Researcher: The target is a Ribonuclease P protein component from Chloroflexota: MEKKFRLRKSKDFLQFRSGRKTYSDQLLRILFRFNCTSFSRVGFSVGKNVGNAVTRNRIKRRLREIVVLSDLLSSFQGDLIIIAKPNSGKSSFDDIRNSLISLVKRI

The starting nanobody is: QVQLQESGGGLVQAGGSLRLSCAASGSDANFNAMGWYRQAPGKQRELVAVILNGKPYYADSVKGRFTISRDNAKNTVYLQMDSLRPEDTAVYYCNAVQFGGEILAYWGQGTQVTVSS

Structure prediction before any mutation:
């Protein structure tokens, strides 16, 4: 069975460092690069500086729901990494949603 | 490799109905979300309806007229489109999303829906 694409392989990491676009605000940073595949990948980086494990898992779950429900998957074709900044751990769902929508529109 | 095949598009007069189907093949994985987007001429692709973890969500412009449903055993999502309007004219794309360490999002090739006045 073909394994899902992962952004953690060193080859993917090298490609991601080259030709990428970067945008950020007070809550999130996004990294984007075009890929040549027929599907998109969305990765998440929610570090310990955001909060404890419960908070980090809550932020990841919220980000996944926003990606699906907020019409974001139609805005790009490629690989996207969403990096949570510390302030996102204390922010409301709506603030995080508005941040991500605003950043993805810049792609 | 996951492949999505849409069917059910076509030409219909305003007030009519169409039913779209999209079958996913090439994976045993359960998708966390399956749904439909559309792109009208000169416009951006937009979300129409999605079932996320068993719960349906609709764009405001289609609420009450469109119904999304899913057959998990067949990995198939359906869009029943009633009371169609000319502004519903678009290419309709199937979308399937799998959660994991990262999101994988797959797209179909699209099926044309044309609503004549």
């Amino acid at each position: 069975m073909e394994k899902k694409f992962r952004l953690r392989k060193s080859k993917d990491f090298l490609q991601f460092r080259s030709g990428r676009k970067t945008y950020s605000d007070q809550l999130l940073r996004i990294l984007f690069r075009f890929n040549c595949t027929s599907f998109s990948r969305v990765g998440f980086s929610v570090g310990k500086n955001v909060g404890n494990a419960v908070t980090r898992n809550r932020i990841k779950r919220r980000l996944r729901e926003i990606v699906v429900l907020s019409d974001l998957l139609s805005s790009f074709q490629g690989d996207l990494i969403i990096i949570a900044k510390p302030n996102s751990g204390k922010s409301s769902f709506d603030d995080i949603r508005n941040s991500l929508i605003s950043l993805v529109k810049r792609i | 490799q996951v492949q999505l095949q849409e069917s059910g598009g076509g030409l219909v007069q305003a007030g009519g109905s169409l039913r779209l189907s999209c079958a996913a093949s090439g994976s045993d994985a359960n998708f966390n979300a399956m749904g439909w987007y559309r792109q009208a001429p000169g416009k951006q692709r937009e979300l129409v309806a999605v079932i996320l973890n068993g719960k349906p969500y609709y764009a405001d412009s289609v609420k009450g007229r469109f119904t999304i449903s899913r057959d998990n055993a067949k990995n198939t999502v359906y869009l029943q489109m009633d009371s169609l309007r000319p502004e519903d004219t678009a290419v309709y794309y199937c979308n399937a999303v799998q959660f994991g360490g990262e999101i994988l999002a797959y797209w179909g090739q699209g099926t044309q829906v044309t609503v004549s006045s």

How does it sit?

Modeller: The structures are model-generated, and all binding effects are predicted from them, not measured. Numbering is sequential along each chain, without an antibody scheme.

The binder's CDR3 runs along a target strand, with Ile103 and Ala105 making backbone hydrogen bonds to target Val42 and Ser40. Binder Leu52, Tyr57 and Phe99 cover a target helix around Val68 and Leu69. Framework residues meet target Asp71, Leu73 and Ser74. Each step starts from the parent, the best design so far.

Researcher: What does L52F in CDR2 do to binding strength?

Modeller: Predicted binding strength decreases. The ring keeps leucine's contacts with target Val68 and Leu69 and adds Glu65, but binder Leu47 stops packing against target Asp71. Reaching further need not mean fitting better.

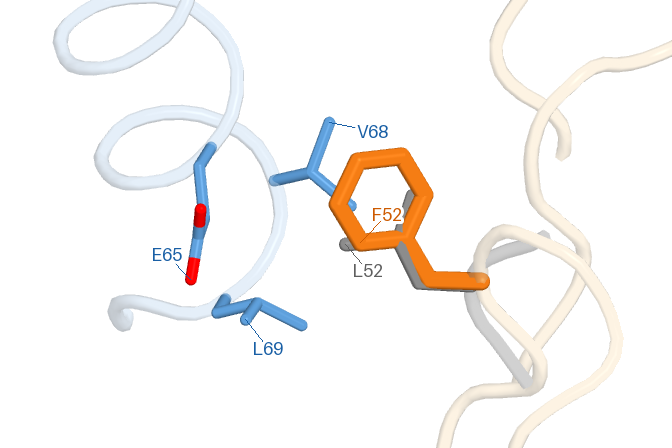
L52F beside target Glu65, Val68 and Leu69, with the old side chain gray, the new one orange and target residues blue. Here and below, any dashes link polar atoms that lie close in one sampled model; the description keeps to bonds found in a majority of the models.

Researcher: How does predicted affinity respond to Y106D in CDR3?

Modeller: It falls sharply. Tyrosine rests against target Phe39, whereas the aspartate variant cannot be placed reliably. A small charged group probably cannot replace that aromatic packing.

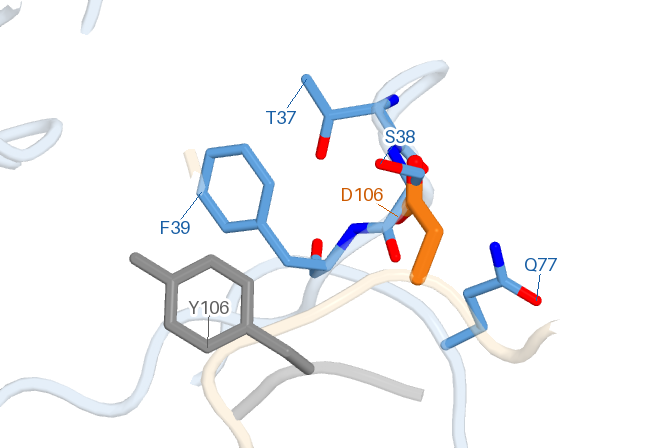
Y106D overlaid on the parent's pose, near target Ser38, Phe39 and Gln77.

Researcher: If we make V97I and F99Y in CDR3, do we lose affinity?

Modeller: Yes, predicted affinity falls. Isoleucine presses on target Val68 and Leu73, which valine only grazes, and tyrosine keeps phenylalanine's contacts with target Arg64 and Val68. Binder Leu47 loses its packing on target Asp71. This step alone cannot separate the two changes.

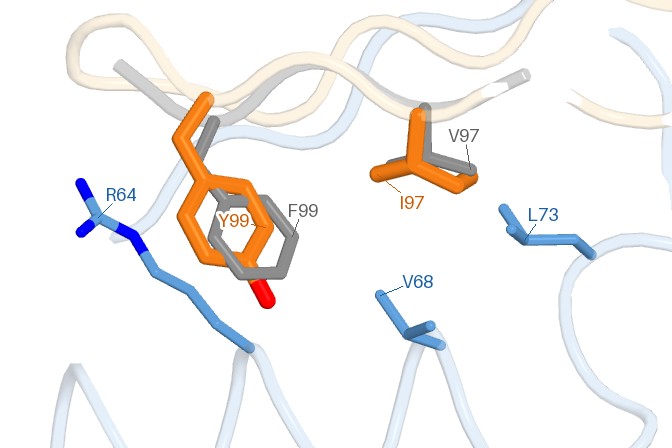
V97I and F99Y with target Arg64, Val68 and Leu73.

Researcher: What is the impact of L52V with E102Q in CDR3?

Modeller: Predicted binding strength decreases greatly. The shorter valine hardly reaches target Val68 and Leu69. Glutamine lies against target Arg41, giving up glutamate's hydrogen bond to the target Leu7 backbone. Binder Leu47 also loses packing, and any of these losses could matter.

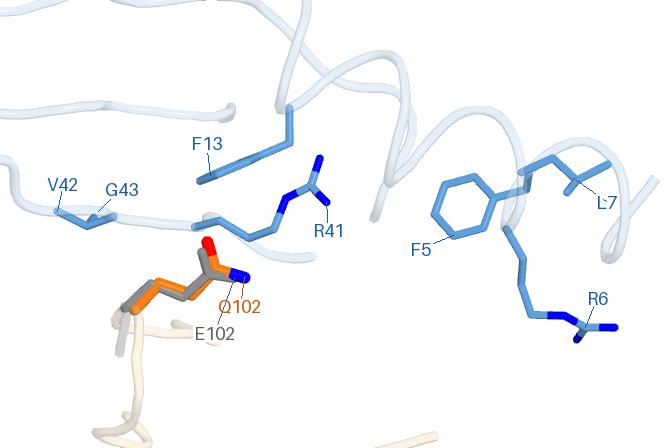
E102Q near target Leu7, Phe13 and Arg41.

Researcher: Describe the effect of A33L in CDR1.

Modeller: Predicted affinity falls. Leucine turns alanine's marginal touch on target Val68 into real packing, but binder Leu47 eases off target Asp71. The extra bulk may shift how the binder sits.

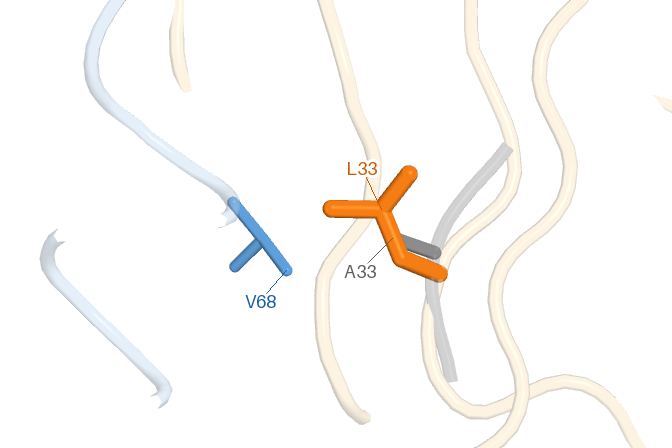
A33L beside target Val68.

Researcher: Does A105D in CDR3 cost affinity?

Modeller: Yes, predicted affinity drops steeply, and no dependable pose emerges. Alanine pairs with the target Ser40 backbone and touches Leu73. Burying a charge beside that leucine is probably costly.

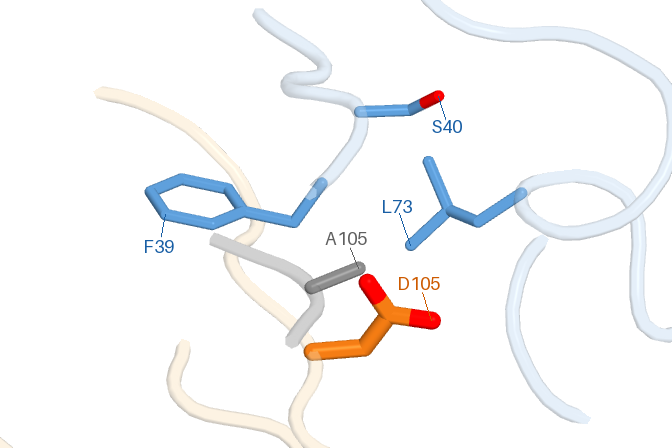
A105D with target Phe39, Ser40 and Leu73.

Researcher: How does L104W in CDR3 affect binding strength?

Modeller: It is predicted to decrease. Tryptophan meets target Phe39 and Arg41 just as leucine does, so the contacts do not explain the loss.

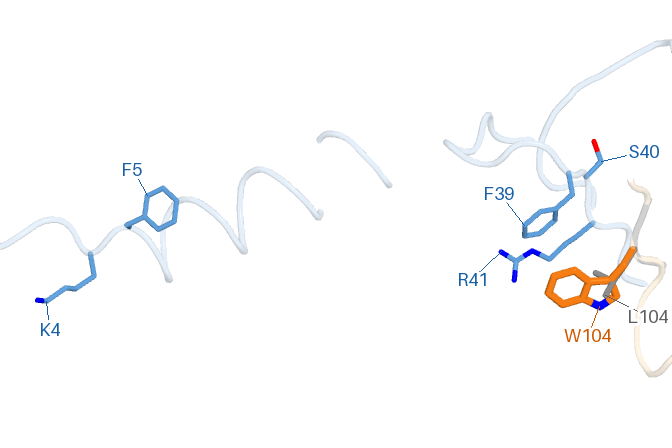
L104W near target Phe39, Ser40 and Arg41.

Researcher: What happens to predicted affinity with A105L?

Modeller: It falls. Leucine keeps alanine's backbone bond and Leu73 contact on the target, and adds packing on Ser40. However, binder Ile103 loses packing on target Val42, as does binder Leu47 on target Asp71, which suggests crowding.

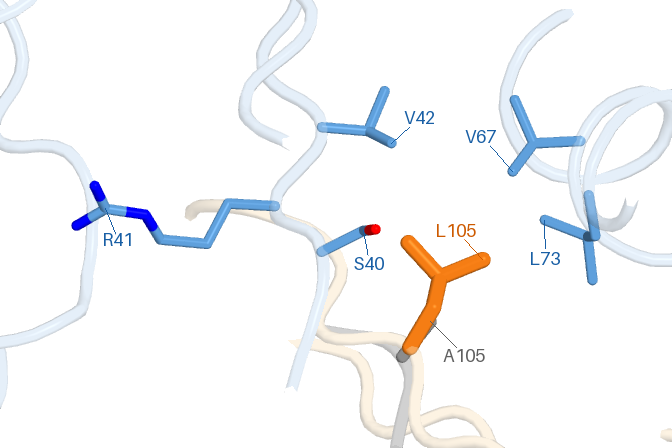
A105L among target Ser40, Val42, Val67 and Leu73.

Researcher: If we make V97H, do we lose affinity?

Modeller: Yes, the predicted loss is large. Valine lightly brushes target Val68 and Leu73, while histidine engages only Val68, and binder Leu47 again loses packing. A polar ring may suit this greasy patch poorly.

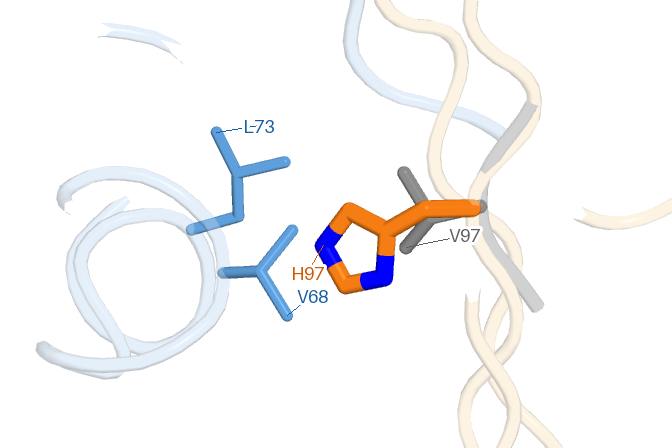
V97H with target Val68 and Leu73.

Researcher: Identify the impact of V50W in CDR2.

Modeller: Predicted binding strength decreases greatly. Valine skims target Val68 and Leu69. Tryptophan leans on Val68, but the hydrogen bonds from binder Arg45 to target Ser74 and binder Leu47 to target Asp71 disappear. The large ring plausibly props the framework away.

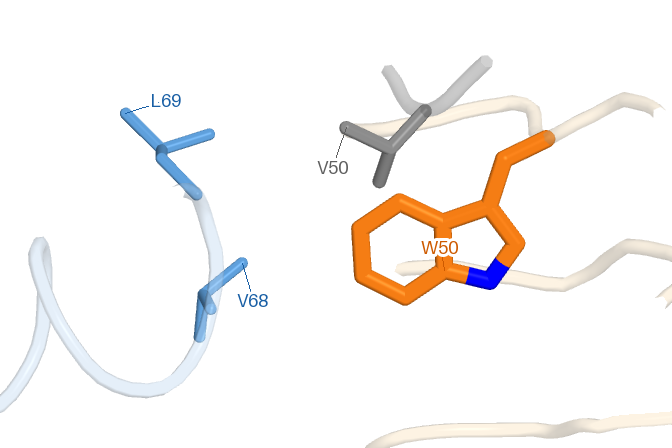
V50W beside target Val68 and Leu69.

Researcher: How does predicted affinity move with F31P and E102F?

Modeller: It rises, and this becomes the parent. Position 31 in CDR1 has no lasting target contact before or after. Binder Phe102 trades the hydrogen bond to target Leu7 for packing on Phe13, Val42 and Gly43. Binder Gln1 and Val97 also settle against target Phe39 and Val68, respectively. The new nonpolar packing is a plausible cause, but neither change is tested alone.

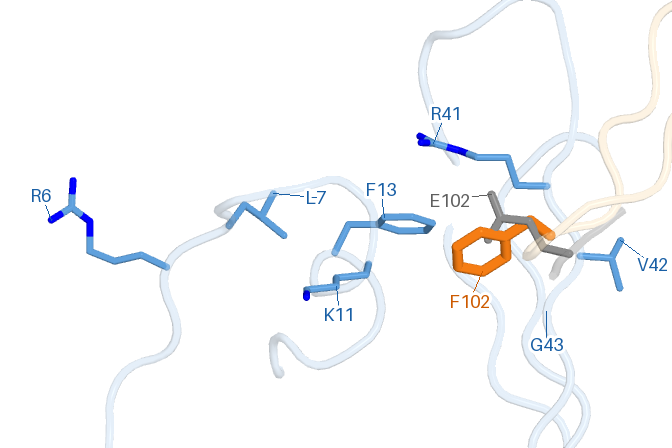
E102F near target Leu7, Phe13, Val42 and Gly43.

Researcher: Do we lose affinity with L52Y?

Modeller: No, we are predicted to gain it, and Tyr52 is carried forward. Like leucine, it covers target Val68 and Leu69, so the contacts give no clear reason. Its hydroxyl may suit the patch's polar edge, although the phenylalanine comparison comes from a different parent.

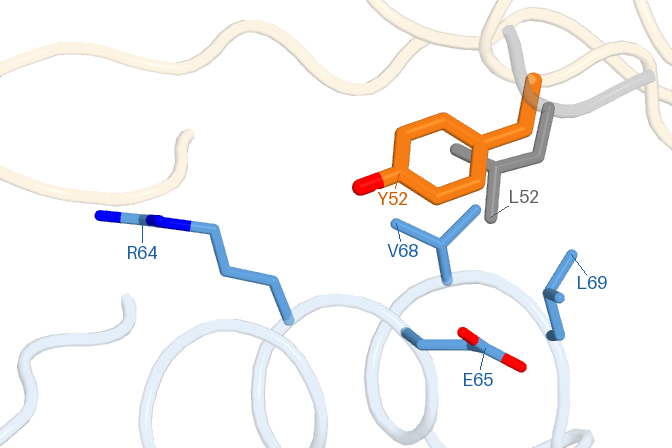
L52Y with target Arg64, Glu65, Val68 and Leu69.

Researcher: What do Y52V and I103F together do to binding strength?

Modeller: Predicted binding strength decreases. Valine largely gives up tyrosine's hold on the helix. In CDR3, Phe103 keeps the backbone bond but shifts from target Val67 to Val68. Binder Trp107 gains target Ser74, while binder Phe99 loses target Arg64 and binder Leu47 loses packing. Either change could be responsible.

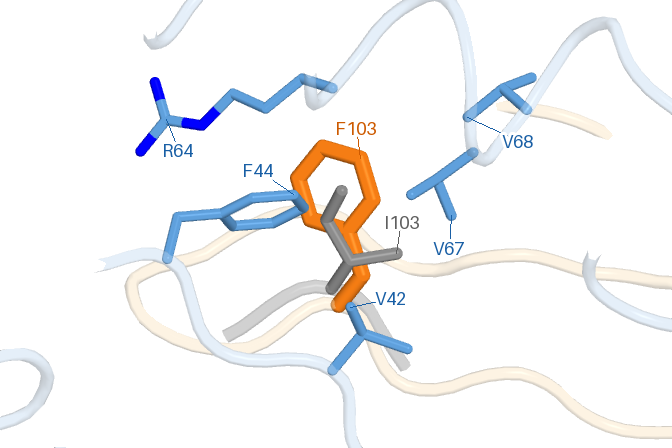
I103F among target Val42, Phe44, Arg64, Val67 and Val68.

Researcher: Describe the result of Y106P.

Modeller: Predicted affinity falls sharply, with no trustworthy pose. Proline removes the aromatic ring lying on target Phe39 and restricts the backbone. Together with the aspartate result, this suggests that the ring matters.

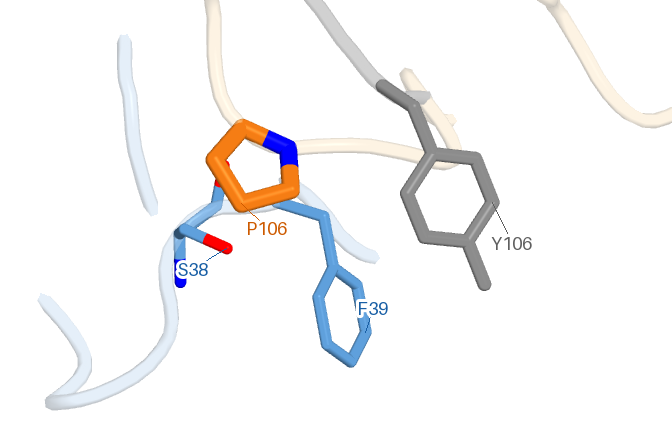
Y106P overlaid on the parent's pose, beside target Ser38 and Phe39.

Researcher: If we make F99Y alone, do we lose affinity?

Modeller: Yes, predicted affinity falls. Tyrosine retains target Arg64 but loses Val68, and binder Phe102 leaves target Phe13. Accommodating the hydroxyl may displace the loop.

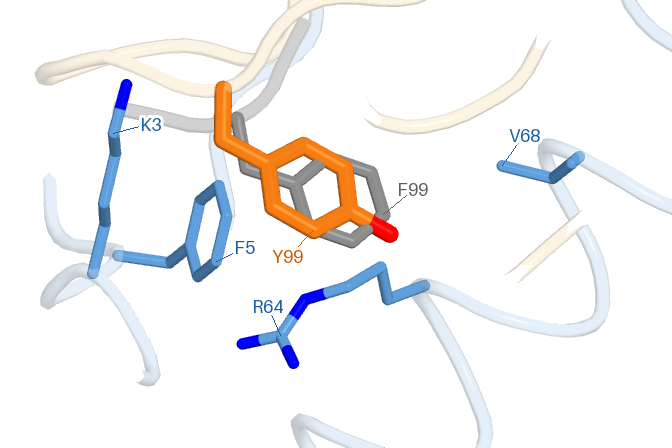
F99Y near target Lys3, Phe5, Arg64 and Val68.

Researcher: What is the impact of L104S?

Modeller: Predicted binding strength decreases. Serine still touches target Phe39 but seems too short to lie along Arg41 as leucine does. Binder Leu47 and Phe102 also lose packing on target Asp71 and Phe13, respectively.

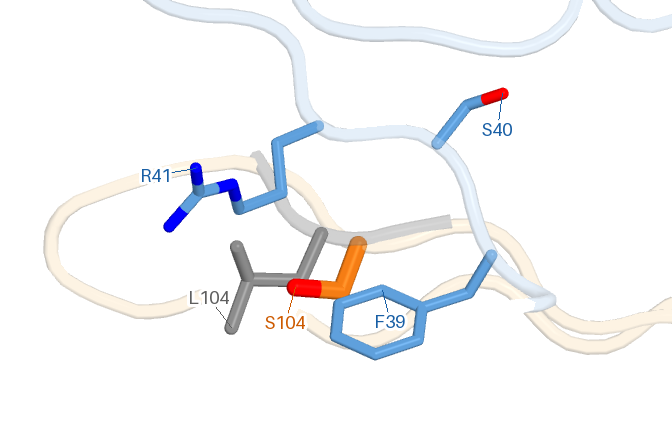
L104S with target Phe39, Ser40 and Arg41.

Researcher: How does predicted affinity respond to L104F?

Modeller: It holds about steady, and the parent keeps leucine. Both side chains cover target Phe39 and Arg41, so they appear to offer comparable nonpolar surfaces.

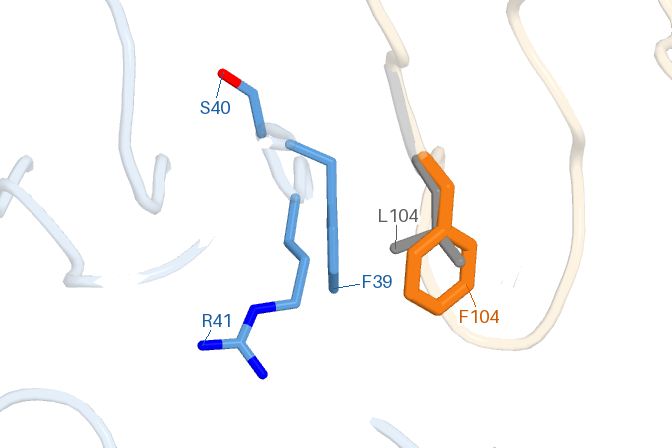
L104F with target Phe39, Ser40 and Arg41.

Researcher: Do Y52N and F99D together cost affinity?

Modeller: Yes, predicted affinity drops steeply, and the binder's placement becomes uncertain. Both rings covering target Val68 give way to small polar groups, probably leaving the helix poorly covered. The share of each change is unknown.

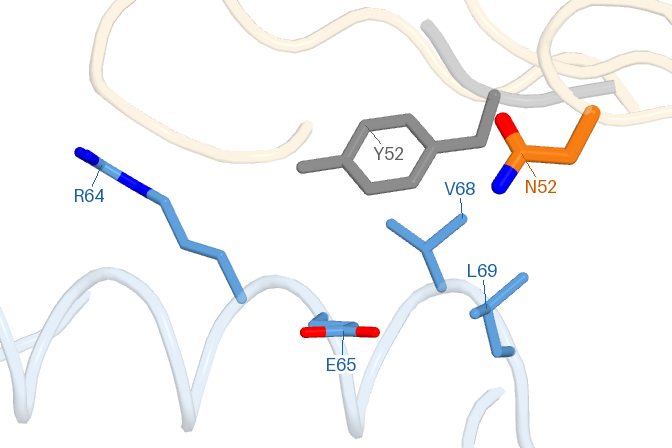
Y52N near target Arg64, Glu65, Val68 and Leu69.

Researcher: What does I103L do to binding strength?

Modeller: Predicted binding strength increases, and the change is kept. Leucine preserves the backbone bond to target Val42 and the contacts with Phe44 and Val67, while exchanging packing on Arg64 for Val42. Branching further from the backbone may fit this hydrophobic space between strand and helix better.

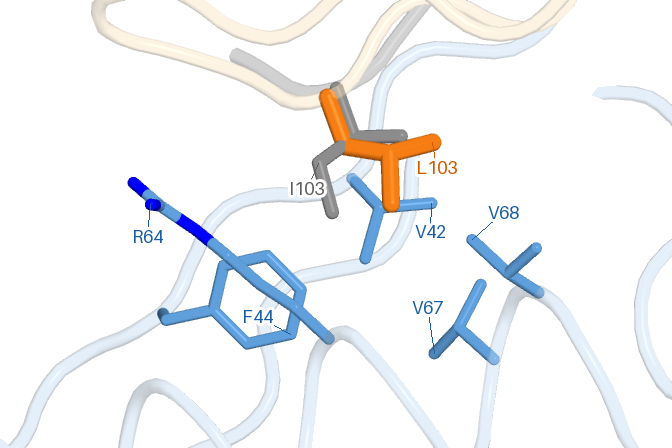
I103L among target Val42, Phe44, Arg64 and Val67.

Researcher: Which design is best overall?

Modeller: The one carrying F31P, L52Y, E102F and I103L, which has a confidently modelled interface and is predicted to bind far better than the start: QVQLQESGGGLVQAGGSLRLSCAASGSDANPNAMGWYRQAPGKQRELVAVIYNGKPYYADSVKGRFTISRDNAKNTVYLQMDSLRPEDTAVYYCNAVQFGGFLLAYWGQGTQVTVSS

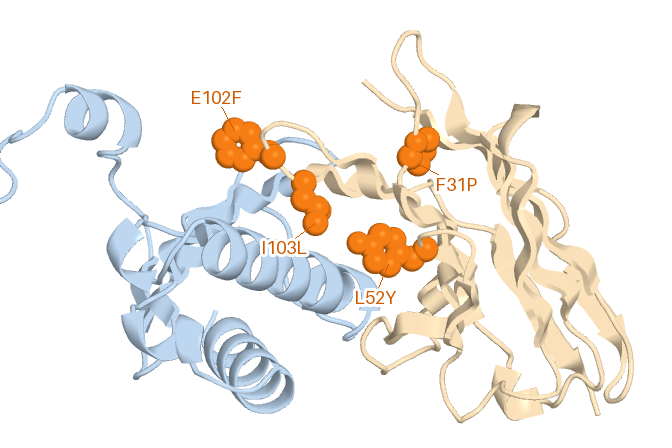
The final complex, with the target pale blue, the binder pale orange and side chains that differ from the start as orange spheres.

Researcher: What does this target want from a binder?

Modeller: The predictions favor a CDR3 that pairs its backbone with target Ser40 and Val42 and surrounds those bonds with well-fitted, largely nonpolar side chains. On the binder, that means leucine at 103, leucine or phenylalanine at 104, a small alanine at 105 and tyrosine at 106. Phe102 is favored too, though only seen alongside Pro31.

Over the target helix, they favor binder Tyr52 and Phe99, with framework Arg45 and Leu47 keeping their hydrogen bonds nearby. They disfavor extra bulk at binder positions 33, 50, 97 and 105, tryptophan or serine at 104, a hydroxyl on the ring at 99, aspartate at 105 or 106, and proline at 106.